# A helical minibinder against a CRM domain protein

The target was a CRM domain-containing protein from Acidobacteriota: MLTPRQRQHLKAKAHPLKANVHIGKAGLTDALAQELDVMLESLELMKLRLNQNTPEDEASAVEALTAKVPGLEVVRVLGHTVLVFRASRNKPTAYPLP

The starting design was a 91-residue minibinder: SEAARRRNKALQEFIAEEIEALKNDEDLTEEQKKKVADALRDLKQKLKDHPGKTFAQNLKEVLGKLDDEVQKLLAQFVIEVLNIAWEKLDQ

Here is the predicted structure of the unmutated complex.
């Protein structure tokens, strides 16, 4: 579980990130969860966006993310954007935590 | 399944579109554009040659060949490909 200091550190590191993975009408599908799992090994810190037609609110999306993507931590929910983090297990992390 | 095969073929087309969009990217050097384009072409070819593998499995194999900088760049363009799929196939 991330501490408040660690969350603030990751939020600051996330500021320049522009790309968002969209979660749309189908929600967090198994295919998307597998794709996130792979991309987190490379990116470690990612922004997701719940599009206006998603069937889930942010709280339900957080539950689905943590259930379907092992080791994923939710850093922040701001509006429709969810910031997620998982340090890579196959290379030194670009985001050492304080 | 038929839906997975449709998604696989559509993702190949979306990757081709992203390769074209990459030519006009103003933030990348020409060397970075070449490396990312080559990686996108490899991904597209793997989707064509291995229809029994998931997109995630093929993506993992392509990323595994690349240095860290190119991995991160490729992943950003893959996000755009996946978002197009949302607009055209799933929603």
């Amino acid at each position: 579980m991330l501490t408040p200091r660690q969350r603030q550190h990751l939020k600051a590191k996330a500021h320049p990130l522009k790309a968002n993975v969209h979660i749309g009408k189908a929600g967090l599908t198994d295919a998307l969860a597998q794709e996130l799992d792979v991309m987190l090994e490379s990116l470690e810190l990612m922004k997701l966006r719940l599009n206006q037609n998603t069937p889930e609110d942010e709280a339900s999306a957080v539950e689905a993310l943590t259930a379907k993507v092992p080791g994923l931590e939710v850093v922040r929910v701001l509006g429709h954007t969810v910031l997620v983090f998982r340090a890579s297990r196959n290379k030194p992390t670009a985001y050492p935590l304080p | 399944s038929e839906a997975a095969r449709r998604r696989n073929k559509a993702l190949q087309e979306f990757i081709a579109e992203e390769i074209e969009a990459l030519k006009n990217d103003e933030d990348l050097t020409e060397e970075q554009k070449k490396k990312v384009a080559d990686a996108l072409r490899d991904l597209k070819q793997k989707l064509k040659d291995h229809p029994g593998k998931t997109f995630a499995q093929n993506l993992k194999e392509v990323l595994g060949k690349l240095d860290d900088e190119v991995q991160k760049l490729l992943a950003q363009f893959v996000i755009e490909v996946l978002n197009i799929a949302w607009e055209k196939l799933d929603q």

The site combined a helical stretch of the target, carrying Q34, E35, V38, M39, S42 and L43, with a strand and its flanking loops from A19 to A26. Binder helix 3 lay against the helical stretch, helix 4 spanned both regions, and helix 1 supplied a salt bridge.

Every structure and binding outcome here was computed rather than measured. Each variant was made from the incumbent, the best design up to that point, and compared with it.

## Binder helix 4 over target M39 and V21

The first change was V78W/L82S, and the binder's predicted hold on the target became looser. Binder V78 had only grazed target M39, whereas tryptophan packed against it. Binder L82 had rested on target E35 and M39, and serine exchanged that packing for a hydrogen bond to E35. Elsewhere, binder D90 gained a backbone hydrogen bond to target K25, and binder K72 left target L43. Losing leucine's nonpolar surface may have outweighed the gains, although the substitutions were not tested separately.

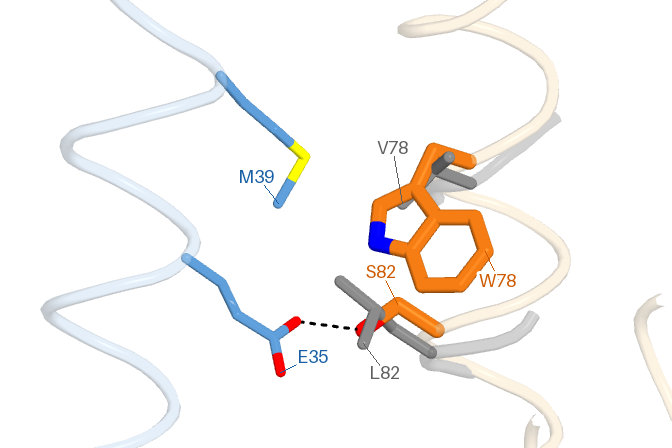
L82S and V78W beside target E35 and M39, with old side chains in gray, new ones in orange and target residues in blue. Here and below, any dashes link polar atoms that lie close in one sampled model; the description keeps to bonds found in a majority of the models.

Modeling suggested that I79Y greatly loosened binding relative to the incumbent. Binder I79 had sat against target A19 and V21, and the variant could not be placed reliably on the target. A long aromatic side chain with a polar tip may fit poorly against these small nonpolar residues.

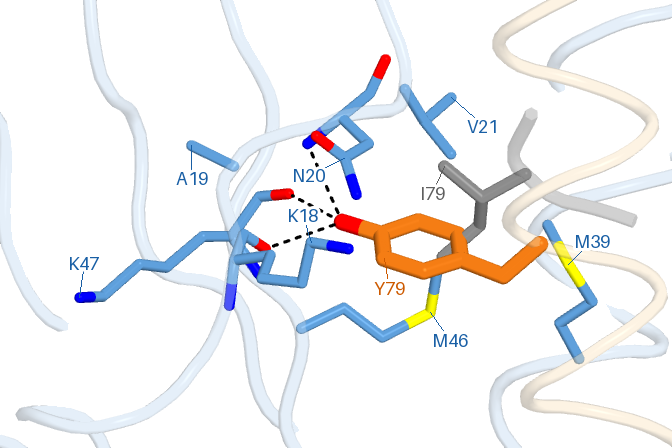
I79Y among target residues including A19, V21, M39 and M46.

## The target helix and its neighbors

As for R7N/F55K, the binder was predicted to bind far worse. Binder R7 had formed a salt bridge with target E35, while binder F55 packed against the same glutamate. No dependable pose emerged, but asparagine lacks the charge for that bridge, and lysine lacks the flat face of a ring. Either loss could have mattered.

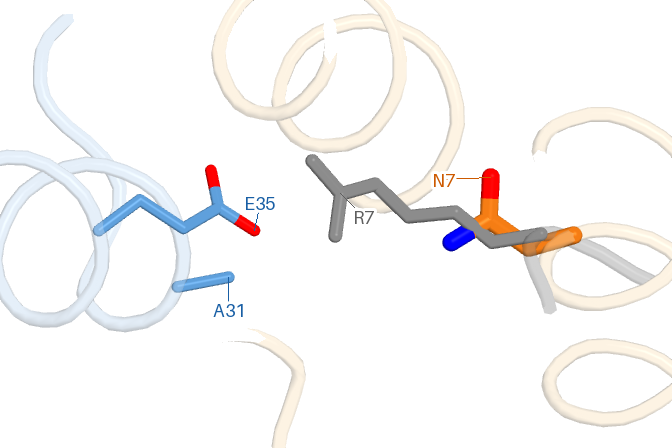
R7N near target A31 and E35, with the variant overlaid on the incumbent's pose.

The sequence containing L59K/I79T was expected to bind much more loosely. Binder L59 had contacted target V38, and binder I79 had covered target A19 and V21. The new arrangement was uncertain. Both substitutions brought polar groups to nonpolar contacts, where shedding water would probably be costly.

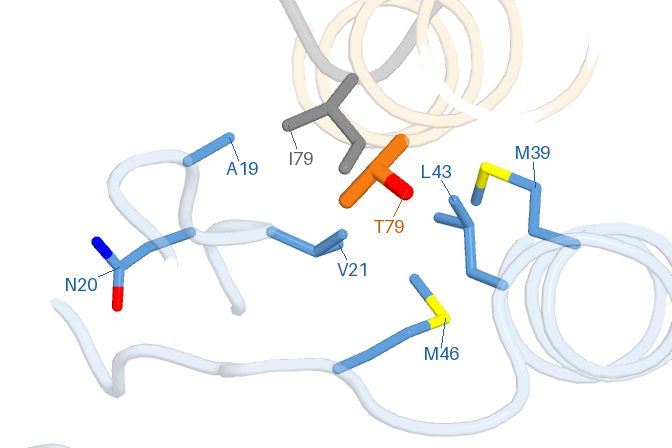
I79T near target A19, V21 and M39, with the variant superimposed on the incumbent's pose.

A75K/N83T made a far worse predicted binder. Binder A75 had lain against target L43, while binder N83 packed against target H22 and hydrogen-bonded to the backbone of N20 and H22. The variant had no trustworthy pose. Lysine may have suited the leucine surface poorly, or threonine may have been too short to reach the backbone.

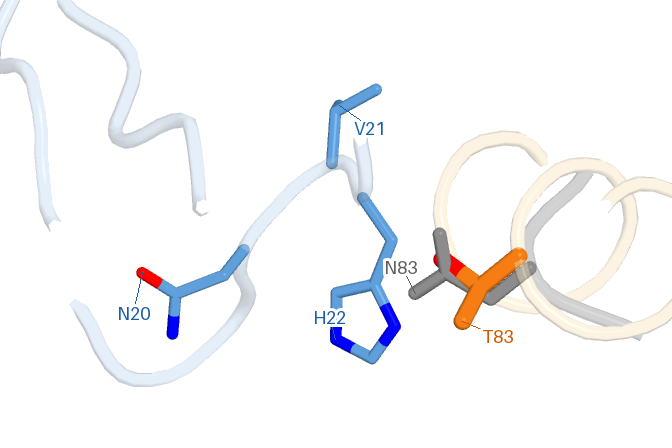
N83T beside target N20, V21 and H22, with the variant laid onto the incumbent's pose.

With Q71T/D90W, predicted binding went down sharply. Binder Q71 had hydrogen-bonded to target S42, and binder D90 had just brushed target K25 and A26. The model was too uncertain to show new contacts. Lost reach at position 71 and added bulk at position 90 were both plausible causes.

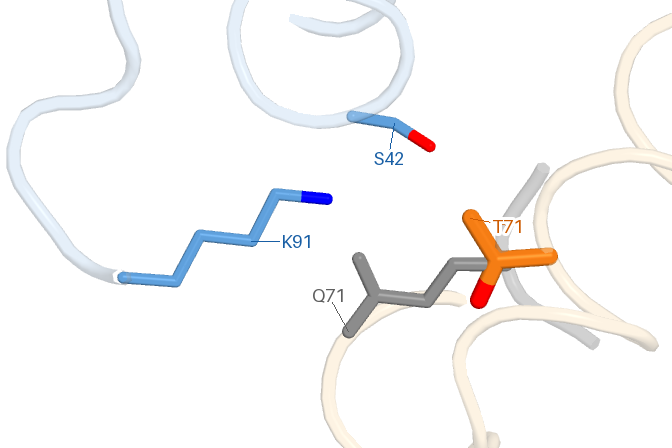
Q71T with target S42 and K91.

## The patch at target M39 and L43

The next change was T54A/A75I, and the predicted hold became much tighter. Binder position 54, in a loop, made only glancing contact with target Q34 before and after. On helix 4, binder A75 had reached target L43 alone, whereas isoleucine also reached M39. The larger hydrocarbon side chain plausibly filled space over this nonpolar patch, though the pair alone could not assign credit. Both substitutions were carried forward in the new incumbent.

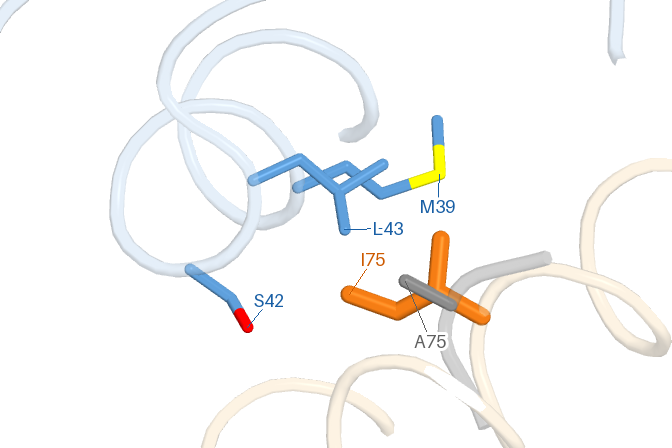
A75I beside target M39, S42 and L43.

The modeled complex suggested that I75A loosened binding. Back at alanine, binder position 75 kept target L43 but lost M39, and new hydrogen bonds from binder D90 to the backbone of target K25 and A26 apparently did not compensate. Because binder A54 remained, this variant isolated a benefit of isoleucine. The drop was less marked than the preceding gain, leaving open a contribution from T54A. The incumbent kept I75.

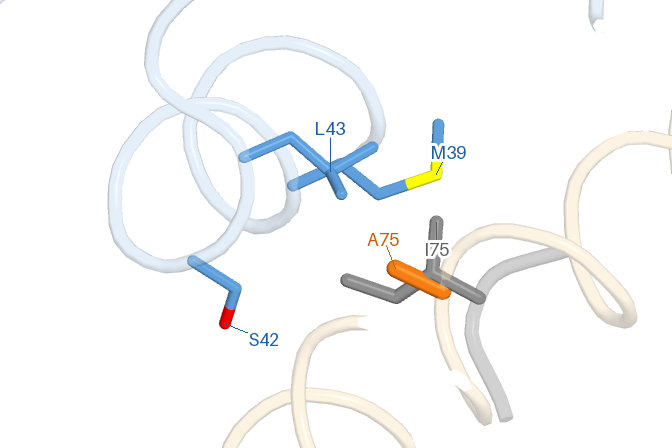
I75A beside target M39, S42 and L43.

## The target backbone at N20 and H22

As for K72Y/N83M, the binder ended up binding far worse in the prediction. Tyrosine at binder position 72 preserved the contact with target L43 and removed a positive charge near target K91, which looked harmless. Binder M83 packed against target V21 and H22, and binder I79 added contact with target N20, but the backbone hydrogen bonds of position 83 vanished. Their loss was the likelier cause, since methionine cannot replace an amide's donor and acceptor.

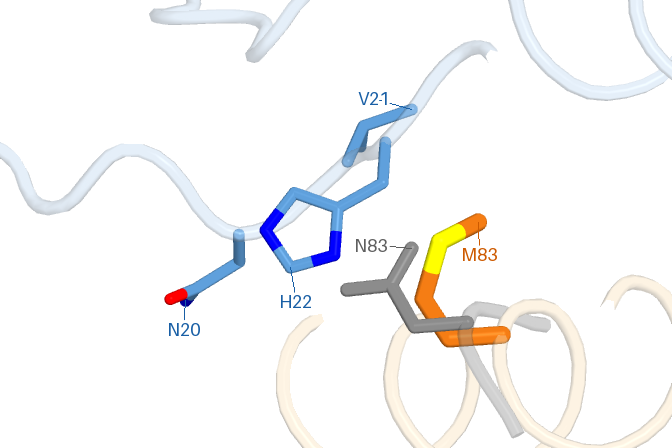
N83M with target N20, V21 and H22.

The sequence containing F55L/N83E was computed to bind much more loosely. Binder L55 still met target E35, and binder E83 still met target H22, but without the backbone hydrogen bonds. Glutamate is longer than asparagine, and its charged side chain cannot donate such a bond. Binder L82 also lost target E35 and M39, while binder L59 and I79 picked up M39 and binder Q91 gained a backbone hydrogen bond to target K25. Suspicion again fell on position 83, though much else had shifted.

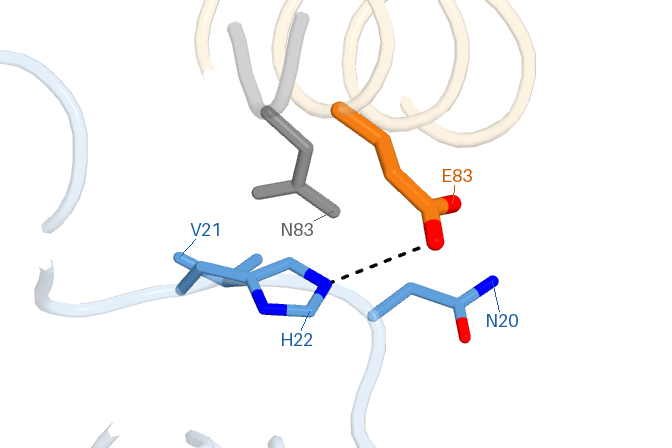
N83E with target N20, V21 and H22.

## The surface around target E35 and V38

A56M/Q76M gave a far worse binder by prediction. Binder A56 had nestled against target Q34 and E35, whereas binder Q76 had scarcely reached target A19 and L43. No reliable complex was obtained. Methionine may have been too large for a place where alanine let the helices approach closely.

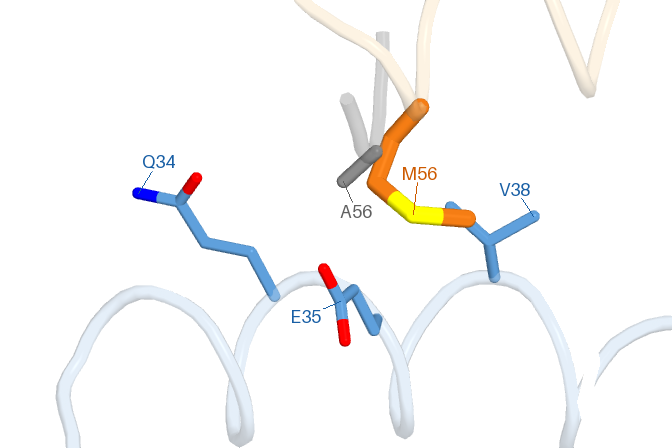
A56M near target Q34, E35 and V38.

With L63A/L82F, computed binding fell steeply. Binder position 63 lost its faint contact with target V38. Binder F82 kept target E35 and M39 and added V21 and L32. Binder Q71 and I79 also gained packing against target S42 and M39, respectively, and binder E87 hydrogen-bonded to target H22. These richer contacts did not explain the result. The ring may have strained the fit, or L63 may have supported the binder's own fold.

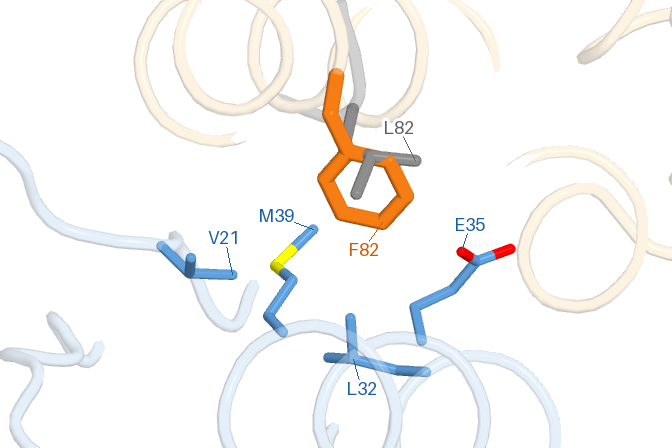
L82F among target V21, L32, E35 and M39.

When the change was K60F, the predicted hold became much looser. Both side chains at binder position 60 lay against target V38, so the contacts offered no explanation. Lysine can pack with its hydrocarbon stem while keeping its charged end in water, which may have suited this position better than a wholly nonpolar ring.

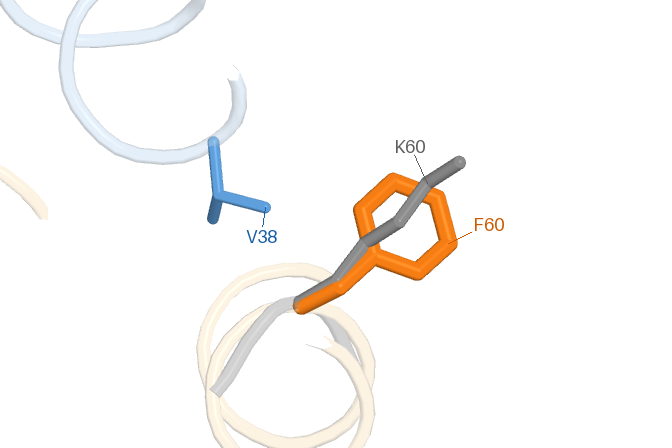
K60F beside target V38.

## Target K91 and E35

The model suggested that F55L/D68N loosened binding. Binder L55 maintained contact with target E35, but binder L82 lost it, as in the earlier variant containing F55L. Binder N68 still packed against target K91, with a hydrogen bond replacing the salt bridge, and binder K72 no longer sat near that like charge. Weaker electrostatic attraction, altered packing around E35, or both could have been responsible.

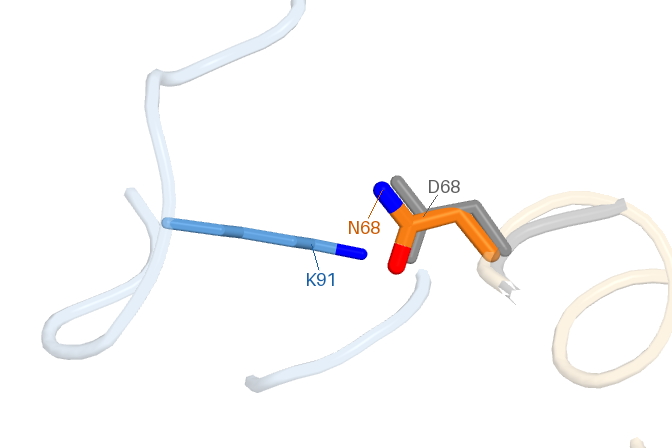
D68N beside target K91.

As for F55N/Q91H, the binder was expected to bind far worse. Its terminal Q91 had made no persistent target contact, whereas its F55 had covered target E35. The variant's placement was unresolved. Replacing the ring with a small polar amide seemed the more probable cause, although no variant changed position 55 alone.

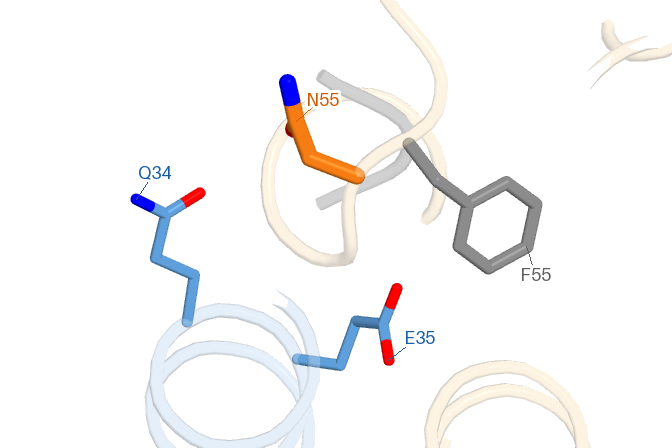
F55N near target Q34 and E35, with the variant overlaid on the incumbent's pose.

## From target H22 across to Q34 and S42

The sequence containing W86T was predicted to bind more tightly. Binder W86, which contacted target G24 in the starting model, lay against target H22 in the incumbent, and threonine did the same. The contacts therefore left the gain unexplained. A compact polar side chain may simply have been easier to accommodate near the end of helix 4. This variant became the incumbent.

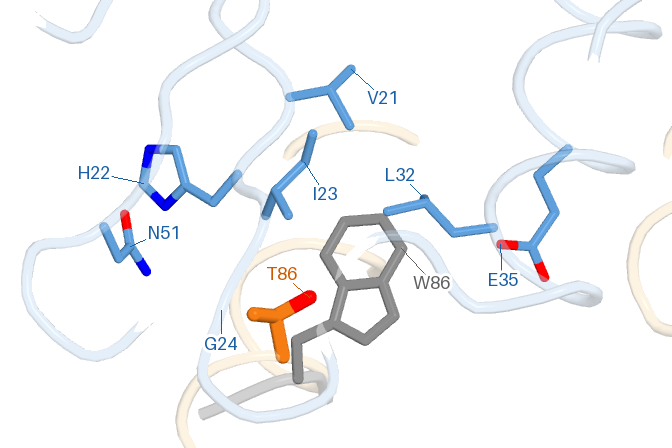
W86T with nearby target residues including V21, H22, I23 and G24.

A56K/Q71R produced a far worse predicted binder. Binder A56 had fitted against target Q34 and E35, and binder Q71 had hydrogen-bonded to target S42. No convincing pose was found. Although lysine's charge complements E35, its size may have caused crowding, as proposed for methionine at position 56. Arginine may also have disrupted the bond to S42.

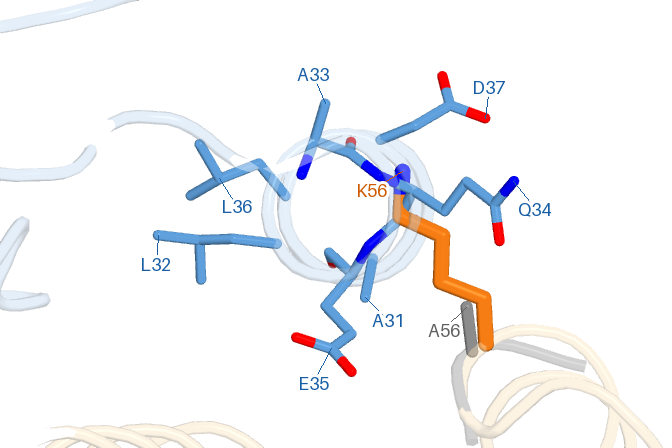
A56K near target A31, Q34 and E35, with the variant superimposed on the incumbent's pose.

## The whole interface

The best design overall carried T54A/A75I/W86T and ranked far above the start in predicted binding: SEAARRRNKALQEFIAEEIEALKNDEDLTEEQKKKVADALRDLKQKLKDHPGKAFAQNLKEVLGKLDDEVQKLLIQFVIEVLNIATEKLDQ

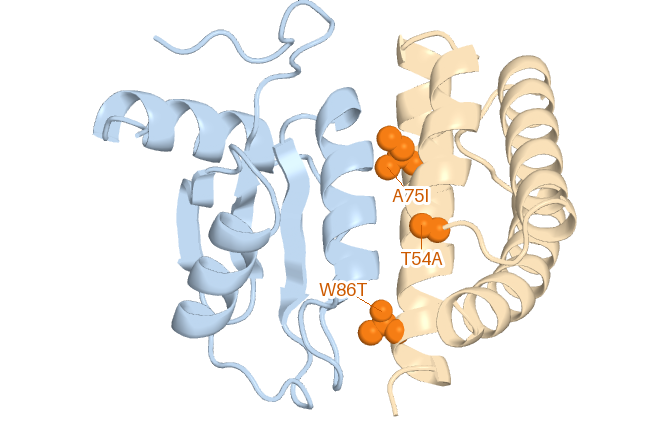
The final complex, with the target in pale blue, the binder in pale orange and the side chains of T54A, A75I and W86T as orange spheres.

The predictions favored medium-sized aliphatic side chains along binder helix 4: I75 over target M39 and L43, I79 over A19 and V21, and L82 over E35 and M39. On helix 3, they favored aromatic F55 and small A56 against target E35, with binder L59 and K60 against target V38. Single substitutions gave the clearest evidence, supporting isoleucine over alanine at 75, isoleucine over tyrosine at 79, lysine over phenylalanine at 60, and threonine over tryptophan at 86.

Around this packing, the preferred designs kept well-matched polar partners. Binder R7 and D68 formed salt bridges with target E35 and K91, respectively, binder Q71 hydrogen-bonded to target S42, and the amide of binder N83 engaged the target backbone at N20 and H22. These preferences came from paired substitutions and were individually less certain.

The predictions argued against long side chains at binder position 56, polar replacements within the nonpolar contacts, and giving up the backbone hydrogen bonds at 83. Every variant that introduced phenylalanine, tyrosine or tryptophan ranked lower, even when it added contacts. In these models, the target rewarded side chains whose size and polarity matched the surface beneath them.